# Sequential mutation of a nanobody against the transcriptional regulator AlpA

The target was AlpA, a putative DNA-binding transcriptional regulator from Nocardiopsaceae: MNSATVPRVLDSGQEHTVPQPRHMQSLWSVQDAAAFLGLPVKTPYQWRYLETGPPSHRIGRHIRYDPAEVHSWVLQQP

The starting design was a nanobody, numbered sequentially along its chain: QVQLQESGGGLVQPGGSLRLSCAASGDVSSINALGWYRQSPGKQRELVATIIRTGVTNHVYSVKGRFTISRENAKNAWYLQMNSLKPEDTGVYYCHAVLRGYRQSWGQGTQVTVSS

A model of the two together, with the target as the first chain:
Amino acid sequence: MNSATVPRVLDSGQEHTVPQPRHMQSLWSVQDAAAFLGLPVKTPYQWRYLETGPPSHRIGRHIRYDPAEVHSWVLQQP
Amino acid sequence: QVQLQESGGGLVQPGGSLRLSCAASGDVSSINALGWYRQSPGKQRELVATIIRTGVTNHVYSVKGRFTISRENAKNAWYLQMNSLKPEDTGVYYCHAVLRGYRQSWGQGTQVTVSS
Repeated sequence: MNSATVPRVLDSGQEHTVPQPRHMQSLWSVQDAAAFLGLPVKTPYQWRYLETGPPSHRIGRHIRYDPAEVHSWVLQQP
Repeated sequence: QVQLQESGGGLVQPGGSLRLSCAASGDVSSINALGWYRQSPGKQRELVATIIRTGVTNHVYSVKGRFTISRENAKNAWYLQMNSLKPEDTGVYYCHAVLRGYRQSWGQGTQVTVSS
């Protein structure tokens, strides 16, 4: 499993040189991924059902996208 | 169609700052996200930062805290503020738009060189 190379701990509002960078999110929700792609939210869900589209990850009951993986997928599209 | 033009690159000493600009023209309302990418010598082009139309930003770990992507709504322009520049930041920087329906457009690139 290679998609988890970036730490996933979320924090809010700290300045930092610490290991926990300030990001409210290092991963995207389905909504963020859909907004990035310019598609309805239903499309990424349909892609997951069809086992196609950009890579996604199940974390608990949530589906998350690594922005770098979604980016790489877009670059591979015609 | 969307056309993108980068500007603001140049030669800067380590620790210095630059601000890159990406100006969009054409069907700019179709832009759902903009990203900055860089290609360092001998390496593949890599994502540096992205901003979605919702305002969500992401930066790669190596530039977090030093680079900030932003958008100026009134000008159809996006920026990458680059502070505390290091020699490893040297490369050609491209802006990249993801359009409605995940179509895409690239700028021509602007050279950033960090060297003493």

All structures and binding outcomes described here were computed by models; none was measured in an experiment.

## Step 1: Phenylalanine at Thr54 and His96

Phenylalanine in place of Thr54, in CDR2, together with phenylalanine in place of His96, in CDR3, was predicted to disfavor complex formation. The reference was therefore kept. In it, Thr54 only brushed the target's Ala35, and His96 lay lightly against the target's Val74 and Leu75. The double mutant was given no reliable placement on the target, so its contacts are unknown. The faint original contacts do not explain the loss, nor can it be assigned to either mutation.

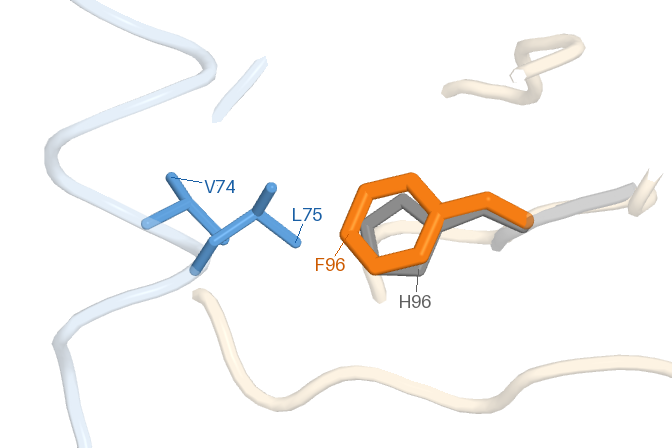
Close-up of phenylalanine in place of His96, laid onto the earlier design's pose, with the old side chain in gray, the new one in orange, and the target's Val74 and Leu75 in blue. Only one of the repeated predictions is pictured each time, with dashes for its possible hydrogen bonds; some don't hold up in repeat predictions, and the text doesn't count them.

## Step 2: Serine at Val98

Our model estimated that serine in place of Val98, in CDR3, diminished binding, and the reference did not change. Val98 had packed against the target's Phe36. Serine is smaller and more polar, so it probably offered that aromatic ring a poorer hydrophobic partner. This remains an inference, since the variant's own pose could not be predicted with confidence.

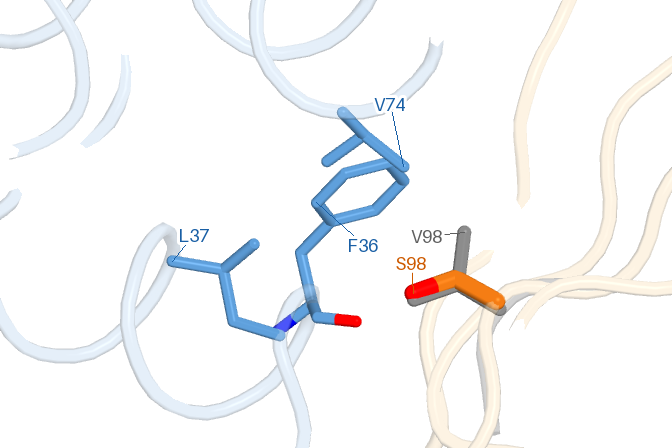
Close-up of serine in place of Val98, laid onto the earlier design's pose, with the target's Phe36, Leu37 and Val74.

## Step 3: Serine at Thr54 and Val98

With serine in place of both Thr54 and Val98, the target was predicted to be engaged worse than by the reference, which was retained. Thr54 had made only marginal contact with the target's Ala35, while Val98 had packed on Phe36. The model again gave no dependable pose. The loss of hydrophobic surface at position 98 may have contributed, as that mutation was also unfavorable alone; the effect of Ser54 cannot be separated out.

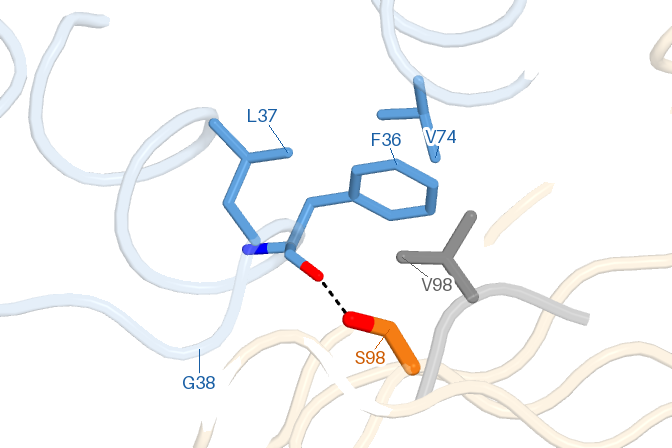
Close-up of serine in place of Val98, with the target's Phe36, Leu37, Gly38 and Val74.

## Step 4: Glutamate at Leu99

Following the mutation to glutamate in place of Leu99, in CDR3, the binder was predicted to bind the target more weakly. The reference stayed in place. Leu99 had sat at the margin of the interface, with slight contact to the target's Leu37. A negative charge is a poor match for a leucine, which may have contributed, although so thin a contact is weak evidence. The variant's position on the target was uncertain.

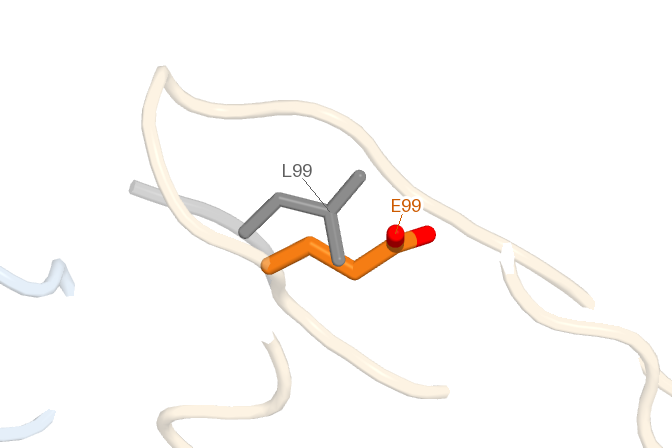
Close-up of glutamate in place of Leu99, with no target residue close enough to be drawn.

## Step 5: Isoleucine at Val56

Isoleucine in place of Val56, in CDR2, was predicted to favor complex formation, and the mutant became the new reference. The contacts give little indication why. Val56 had lightly touched the target's Trp28 and Asp32, and Ile56 did the same. Elsewhere, the binder's Ile52 lost its packing against Asp32. The slightly larger hydrophobic side chain was thus accommodated, but the source of the predicted gain is not visible at the interface.

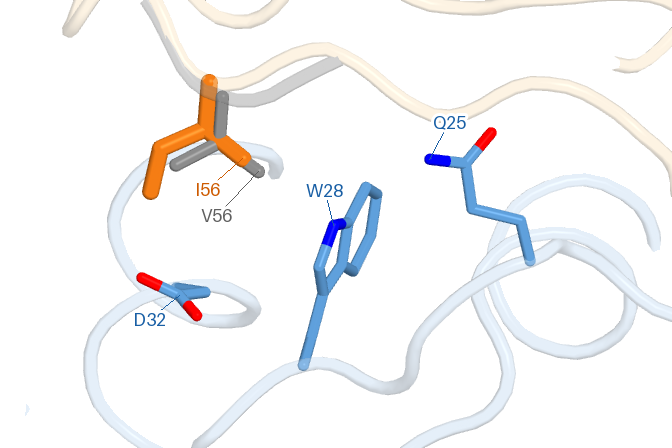
Close-up of isoleucine in place of Val56, with the target's Gln25, Trp28 and Asp32.

## Step 6: Asparagine at His59 and glycine at Tyr102

Our model estimated that asparagine in place of His59, in CDR2, combined with glycine in place of Tyr102, in CDR3, greatly diminished binding. The reference was unchanged. His59 had made light contact with the target's His23 and Gln25. Tyr102 had been far more involved, packing on Leu37, Leu39, Trp47, Trp73 and Gln77 of the target and pairing with Leu37 through a backbone hydrogen bond. Glycine has no side chain to replace that packing, a likely part of the loss, but the mutations were not tested apart and the new pose was unreliable.

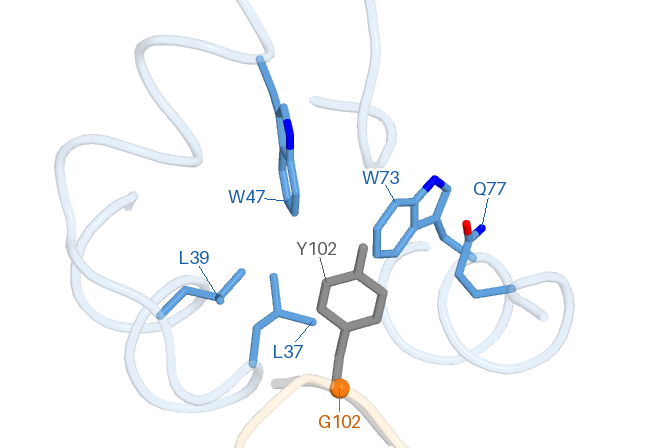
Close-up of glycine in place of Tyr102, laid onto the earlier design's pose, with the target's Leu37, Leu39, Trp47, Trp73 and Gln77.

## Step 7: Glycine at His96

With glycine in place of His96, in CDR3, the target was predicted to be engaged far worse than by the reference, which was kept. His96 had packed against the target's Leu75. Glycine removed the whole side chain, and the missing packing probably accounts for some of the damage. How the variant would sit on the target could not be resolved.

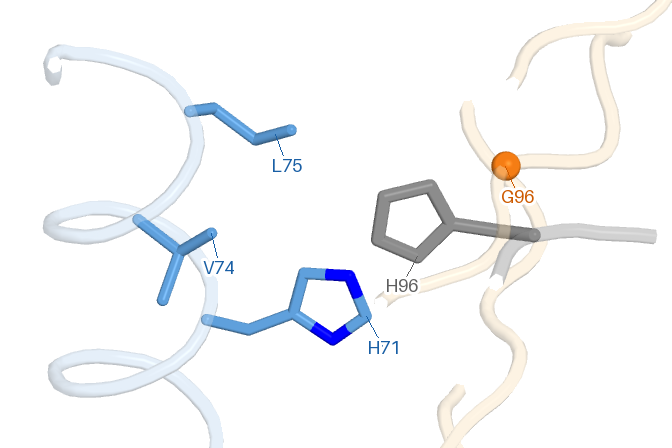
Close-up of glycine in place of His96, with the target's His71, Val74 and Leu75.

## Step 8: Alanine at Asn58

Following the mutation to alanine in place of Asn58, in CDR2, the binder was predicted to bind the target about as strongly as before, and the reference was not replaced. Asn58 had formed hydrogen bonds to Trp28 and, through its side chain, to the backbone of Ser26, while packing on Trp28 and Pro67. Ala58 kept only the packing on Pro67. The binder shifted on the target, however, bringing its Thr50 against Trp28 and its Ile52 against Asp32. These new contacts may have offset the lost hydrogen bonds.

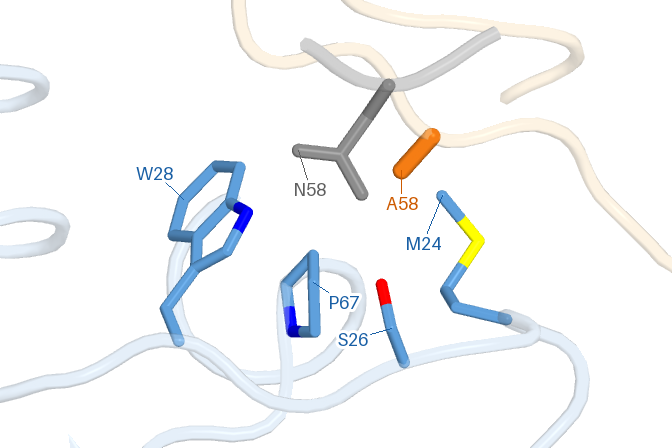
Close-up of alanine in place of Asn58, with the target's Met24, Ser26, Trp28 and Pro67.

## Step 9: Asparagine at Thr50 and isoleucine at Asn58

Asparagine in place of Thr50 and isoleucine in place of Asn58, both in CDR2, were together predicted to disfavor complex formation. The reference stood. Thr50 had both packed on the target's His71 and hydrogen-bonded to it; Asn50 retained only the packing. Ile58 still packed on Trp28 and Pro67 but made none of the hydrogen bonds of Asn58. The pose also shifted. Lost polar contacts may explain the decline, though the share of each mutation is unknown.

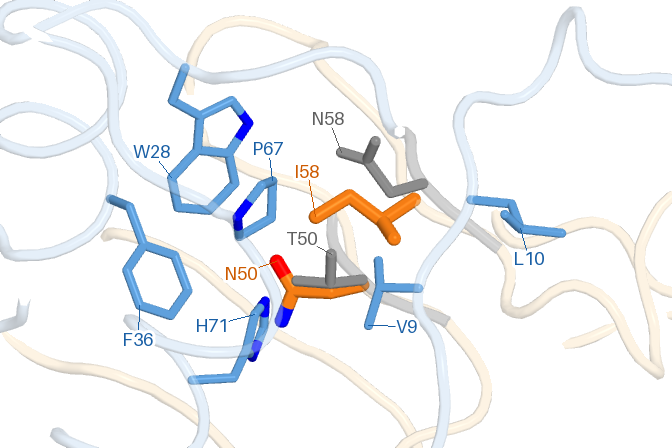
Close-up of isoleucine in place of Asn58 and asparagine in place of Thr50, with the old binder laid onto the new pose and the target's Val9, Leu10, Trp28, Phe36, Pro67 and His71.

## Step 10: Leucine at Asn58 and histidine at Val98

Our model estimated that leucine in place of Asn58, combined with histidine in place of Val98, strongly diminished binding, so the reference was retained. Asn58 had held its hydrogen bonds to Ser26 and Trp28, and Val98 its packing on the target's Phe36. Histidine is bulkier and more polar than valine, and may have suited the space beside Phe36 less well. With no trustworthy pose and two simultaneous mutations, that reading is tentative.

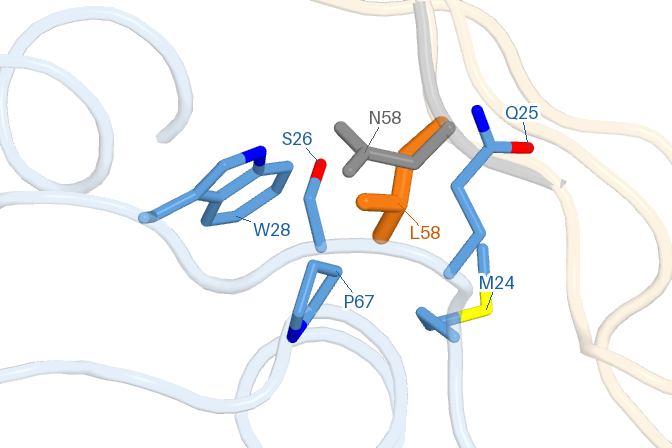
Close-up of leucine in place of Asn58, laid onto the earlier design's pose, with the target's Met24, Gln25, Ser26, Trp28 and Pro67.

## Step 11: Alanine at Asn58 and isoleucine at Tyr102

With alanine in place of Asn58 and isoleucine in place of Tyr102, the target was predicted to be engaged far better than by the reference, and the double mutant took its place. Ala58 packed on the target's Pro67. Ile102 packed on Trp73 and Gln77, giving up the tyrosine's contacts with Leu37, Leu39 and Trp47 and its backbone hydrogen bond with Leu37. The binder's Gly101 also lost a backbone hydrogen bond with Leu37. In the shifted pose, Thr50 reached Trp28, Ile52 reached Asp32 and His59 reached Gln25. Since Ala58 alone had changed little, the gain seems to need Ile102, alone or in combination, but the contacts do not fully explain its size.

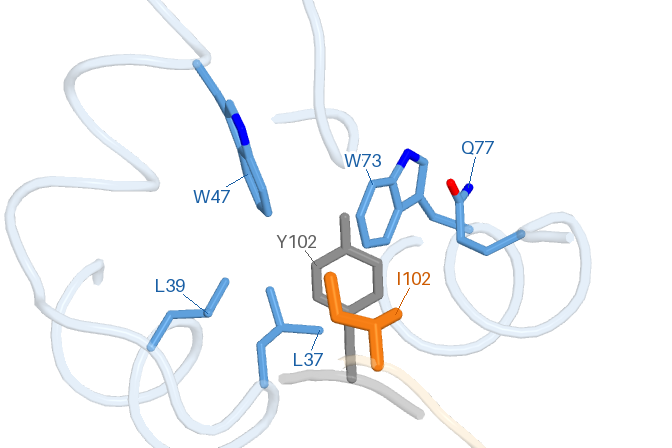
Close-up of isoleucine in place of Tyr102, with the target's Leu37, Leu39, Trp47, Trp73 and Gln77.

## Step 12: Tyrosine at His59

Following the mutation to tyrosine in place of His59, in CDR2, the binder was predicted to bind the target about as strongly as before. The reference was kept. Both residues packed on the target's Gln25 and shared a backbone hydrogen bond with it. Nearby, the binder's Ala58 gained packing on Trp28 while its Val60 lost packing on Met24. One aromatic side chain had replaced another, which may be why so little changed.

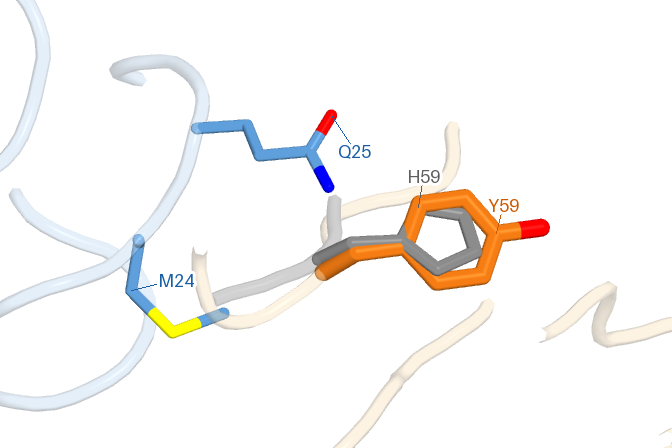
Close-up of tyrosine in place of His59, with the target's Met24 and Gln25.

## Step 13: Histidine at Ala33 and leucine at Thr57

Histidine in place of Ala33, in CDR1, together with leucine in place of Thr57, in CDR2, was predicted to disfavor complex formation strongly. The reference did not change. Ala33 had packed on the target's Phe36, whereas Thr57 had only grazed Ser26 and Trp28. Histidine is much larger than alanine and may have crowded the contact with Phe36. The pair was not separated, and no firm pose was obtained to test the idea.

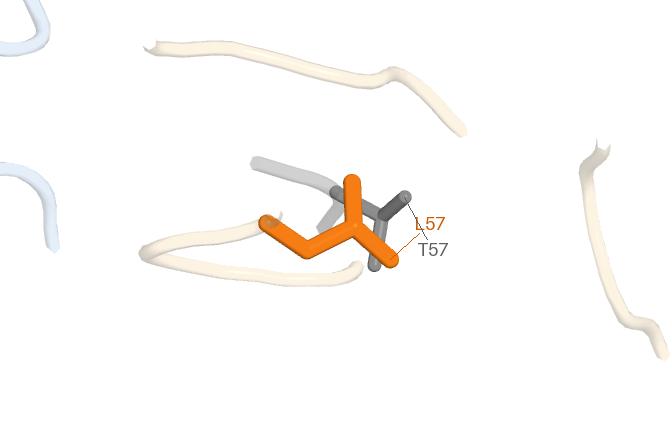
Close-up of leucine in place of Thr57, laid onto the earlier design's pose, with no target residue close enough to be drawn.

## Step 14: Methionine at Ala58

Our model estimated that methionine in place of Ala58, in CDR2, diminished binding, and the reference remained. Met58 kept the packing on the target's Pro67 and added Gln25, but the binder shifted. Its Asn32 gained Leu37 and Gly38, and its Ile102 gained Leu39; in exchange, its Leu47 lost Met24 and Ala68, and its Ile52 lost Asp32. The longer side chain perhaps forced this rearrangement, at a net predicted cost.

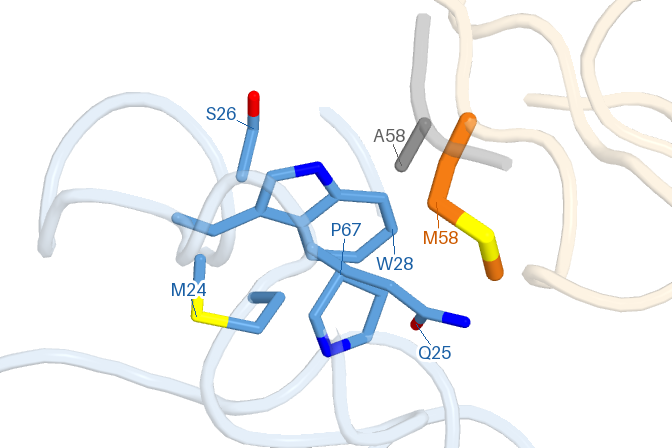
Close-up of methionine in place of Ala58, with the target's Met24, Gln25, Ser26, Trp28 and Pro67.

## Step 15: Lysine at Ile102

With lysine in place of Ile102, in CDR3, the target was predicted to be engaged far worse than by the reference, which was retained. Ile102 had packed on the target's Trp73 and Gln77; Lys102 held no lasting contact with the target. The binder's His59 also lost its packing on Gln25. A charged side chain probably replaced the hydrophobic contact with Trp73 poorly.

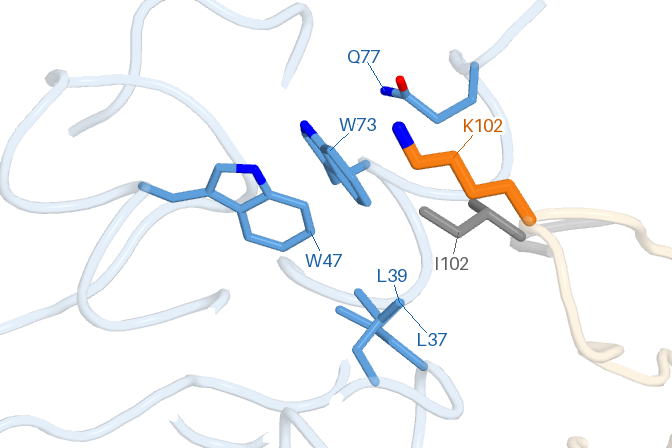
Close-up of lysine in place of Ile102, with the target's Leu37, Leu39, Trp47, Trp73 and Gln77.

## Step 16: Leucine at His96 and arginine at Ile102

Following the mutations to leucine in place of His96 and arginine in place of Ile102, both in CDR3, the binder was predicted to bind the target more weakly. The reference was unchanged. Leu96 packed on the target's Leu75, as His96 had. Arg102 packed on Trp73 and Gln77 and added Leu37. Even so, the binder's Gln104 lost its side-chain hydrogen bond to the backbone of Val74, and His59 lost its packing on Gln25. The missing hydrogen bond may have mattered, but neither mutation can be blamed individually.

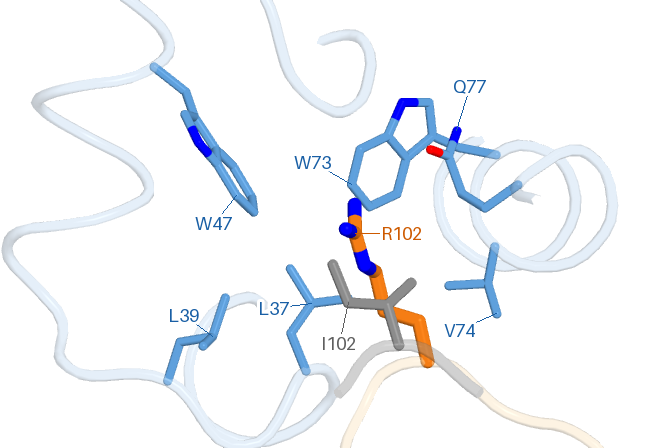
Close-up of arginine in place of Ile102, with the target's Leu37, Leu39, Trp47, Trp73, Val74 and Gln77.

## Step 17: Valine at Ile52

Valine in place of Ile52, in CDR2, was predicted to disfavor complex formation, and the reference stayed. Ile52 had packed on the target's Trp28, Asp32, Ala35 and Phe36. Val52 kept all of these except Asp32. Small gains appeared elsewhere: the binder's Asn32 met Gly38, Ala58 met Trp28 and Ile102 met Trp47. The shorter side chain probably filled this largely hydrophobic site less completely, and the gains did not make up for it.

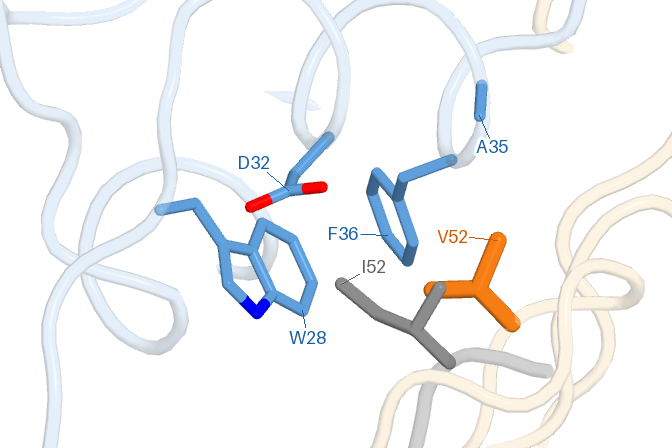
Close-up of valine in place of Ile52, with the target's Trp28, Asp32, Ala35 and Phe36.

## Step 18: Valine at Thr54 and glutamate at Thr57

Our model estimated that valine in place of Thr54 and glutamate in place of Thr57, both in CDR2, greatly diminished binding. The reference was kept. Thr54 had barely reached the target's Ala35, and Thr57 had made only passing contact with Ser26 and Trp28. Such slight contacts do not account for so large a predicted loss. The new charge at position 57 is one possible cause, but the mutations came together and their pose was unclear.

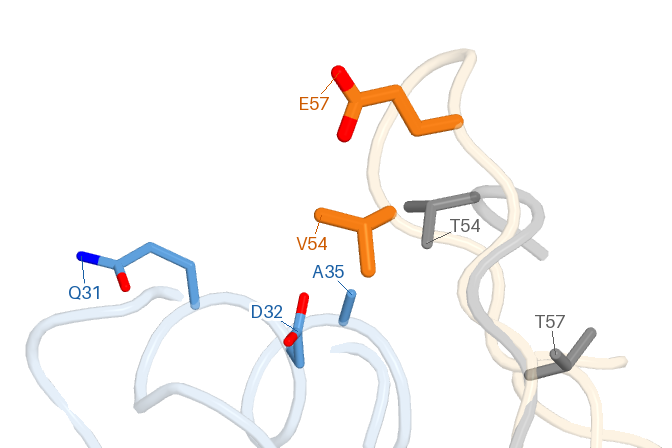
Close-up of glutamate in place of Thr57 and valine in place of Thr54, laid onto the earlier design's pose, with the target's Gln31, Asp32 and Ala35.

## Step 19: Isoleucine at Leu34 and valine at Ile56

With isoleucine in place of Leu34, in CDR1, and valine in place of Ile56, in CDR2, the target was predicted to be engaged better than by the reference, and the double mutant replaced it. Position 34 had no lasting contact with the target before or after. Val56, the residue found in the starting design, packed on Asp32 just as Ile56 had. The binder's His59 lost its packing on Gln25. Nothing in these contacts explains the gain, and it cannot be divided between the two mutations.

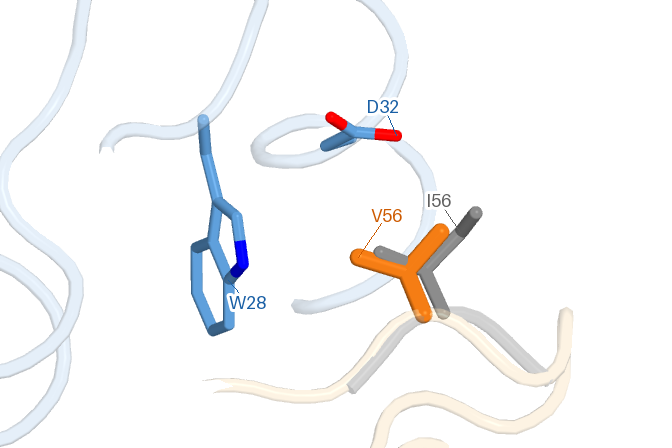
Close-up of valine in place of Ile56, with the target's Trp28 and Asp32.

## The final design

The product of the last step was the best design overall and was predicted to bind far better than the starting design. It differed from that design by isoleucine in place of Leu34, alanine in place of Asn58 and isoleucine in place of Tyr102: QVQLQESGGGLVQPGGSLRLSCAASGDVSSINAIGWYRQSPGKQRELVATIIRTGVTAHVYSVKGRFTISRENAKNAWYLQMNSLKPEDTGVYYCHAVLRGIRQSWGQGTQVTVSS

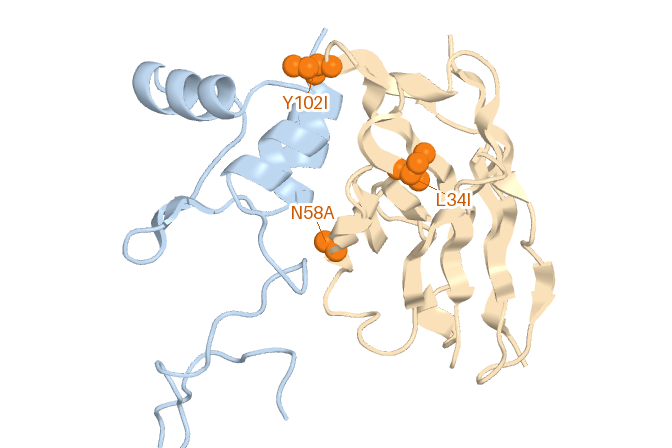
The whole final complex, with the target in pale blue, the binder in pale orange, and the side chains that differ from the start as orange spheres.

## What this target wants from a binder

The predictions favored a hydrophobic core around the target's Phe36, supplied by the binder's Ala33, Ile52 and Val98. Trimming Ile52 to valine was unfavorable, as was serine at position 98. Histidine at 33 or 98 accompanied large losses, but only in pairs.

At position 102, beside the target's Trp73 and Gln77, the predictions favored isoleucine, although its gain was seen only together with Ala58. Lysine alone was strongly unfavorable; glycine and arginine also failed, each with a partner mutation. Position 96 needed a side chain against Leu75: glycine was costly, while phenylalanine and leucine were tried only in pairs that did worse.

Position 58, next to Pro67, favored a small residue. Alanine matched asparagine despite losing hydrogen bonds, methionine was worse, and isoleucine and leucine appeared only in unfavorable pairs. Position 59 accepted histidine or tyrosine, and position 56 valine or isoleucine, with the preference unsettled.

Polar contacts framed this core. In the final model, the side chains of Asn32 and Gln104 hydrogen-bonded to the backbone of Leu37 and Val74, and Thr50 and Tyr37 hydrogen-bonded to His71. Most of these were never tested directly, but they seem worth preserving.

The clearest things to avoid were lost side chains at position 96, charge at positions 99 and 102, and added bulk at position 58. Weak contact did not mean freedom to mutate: changes at positions 54 and 57 always accompanied predicted losses, though never in isolation.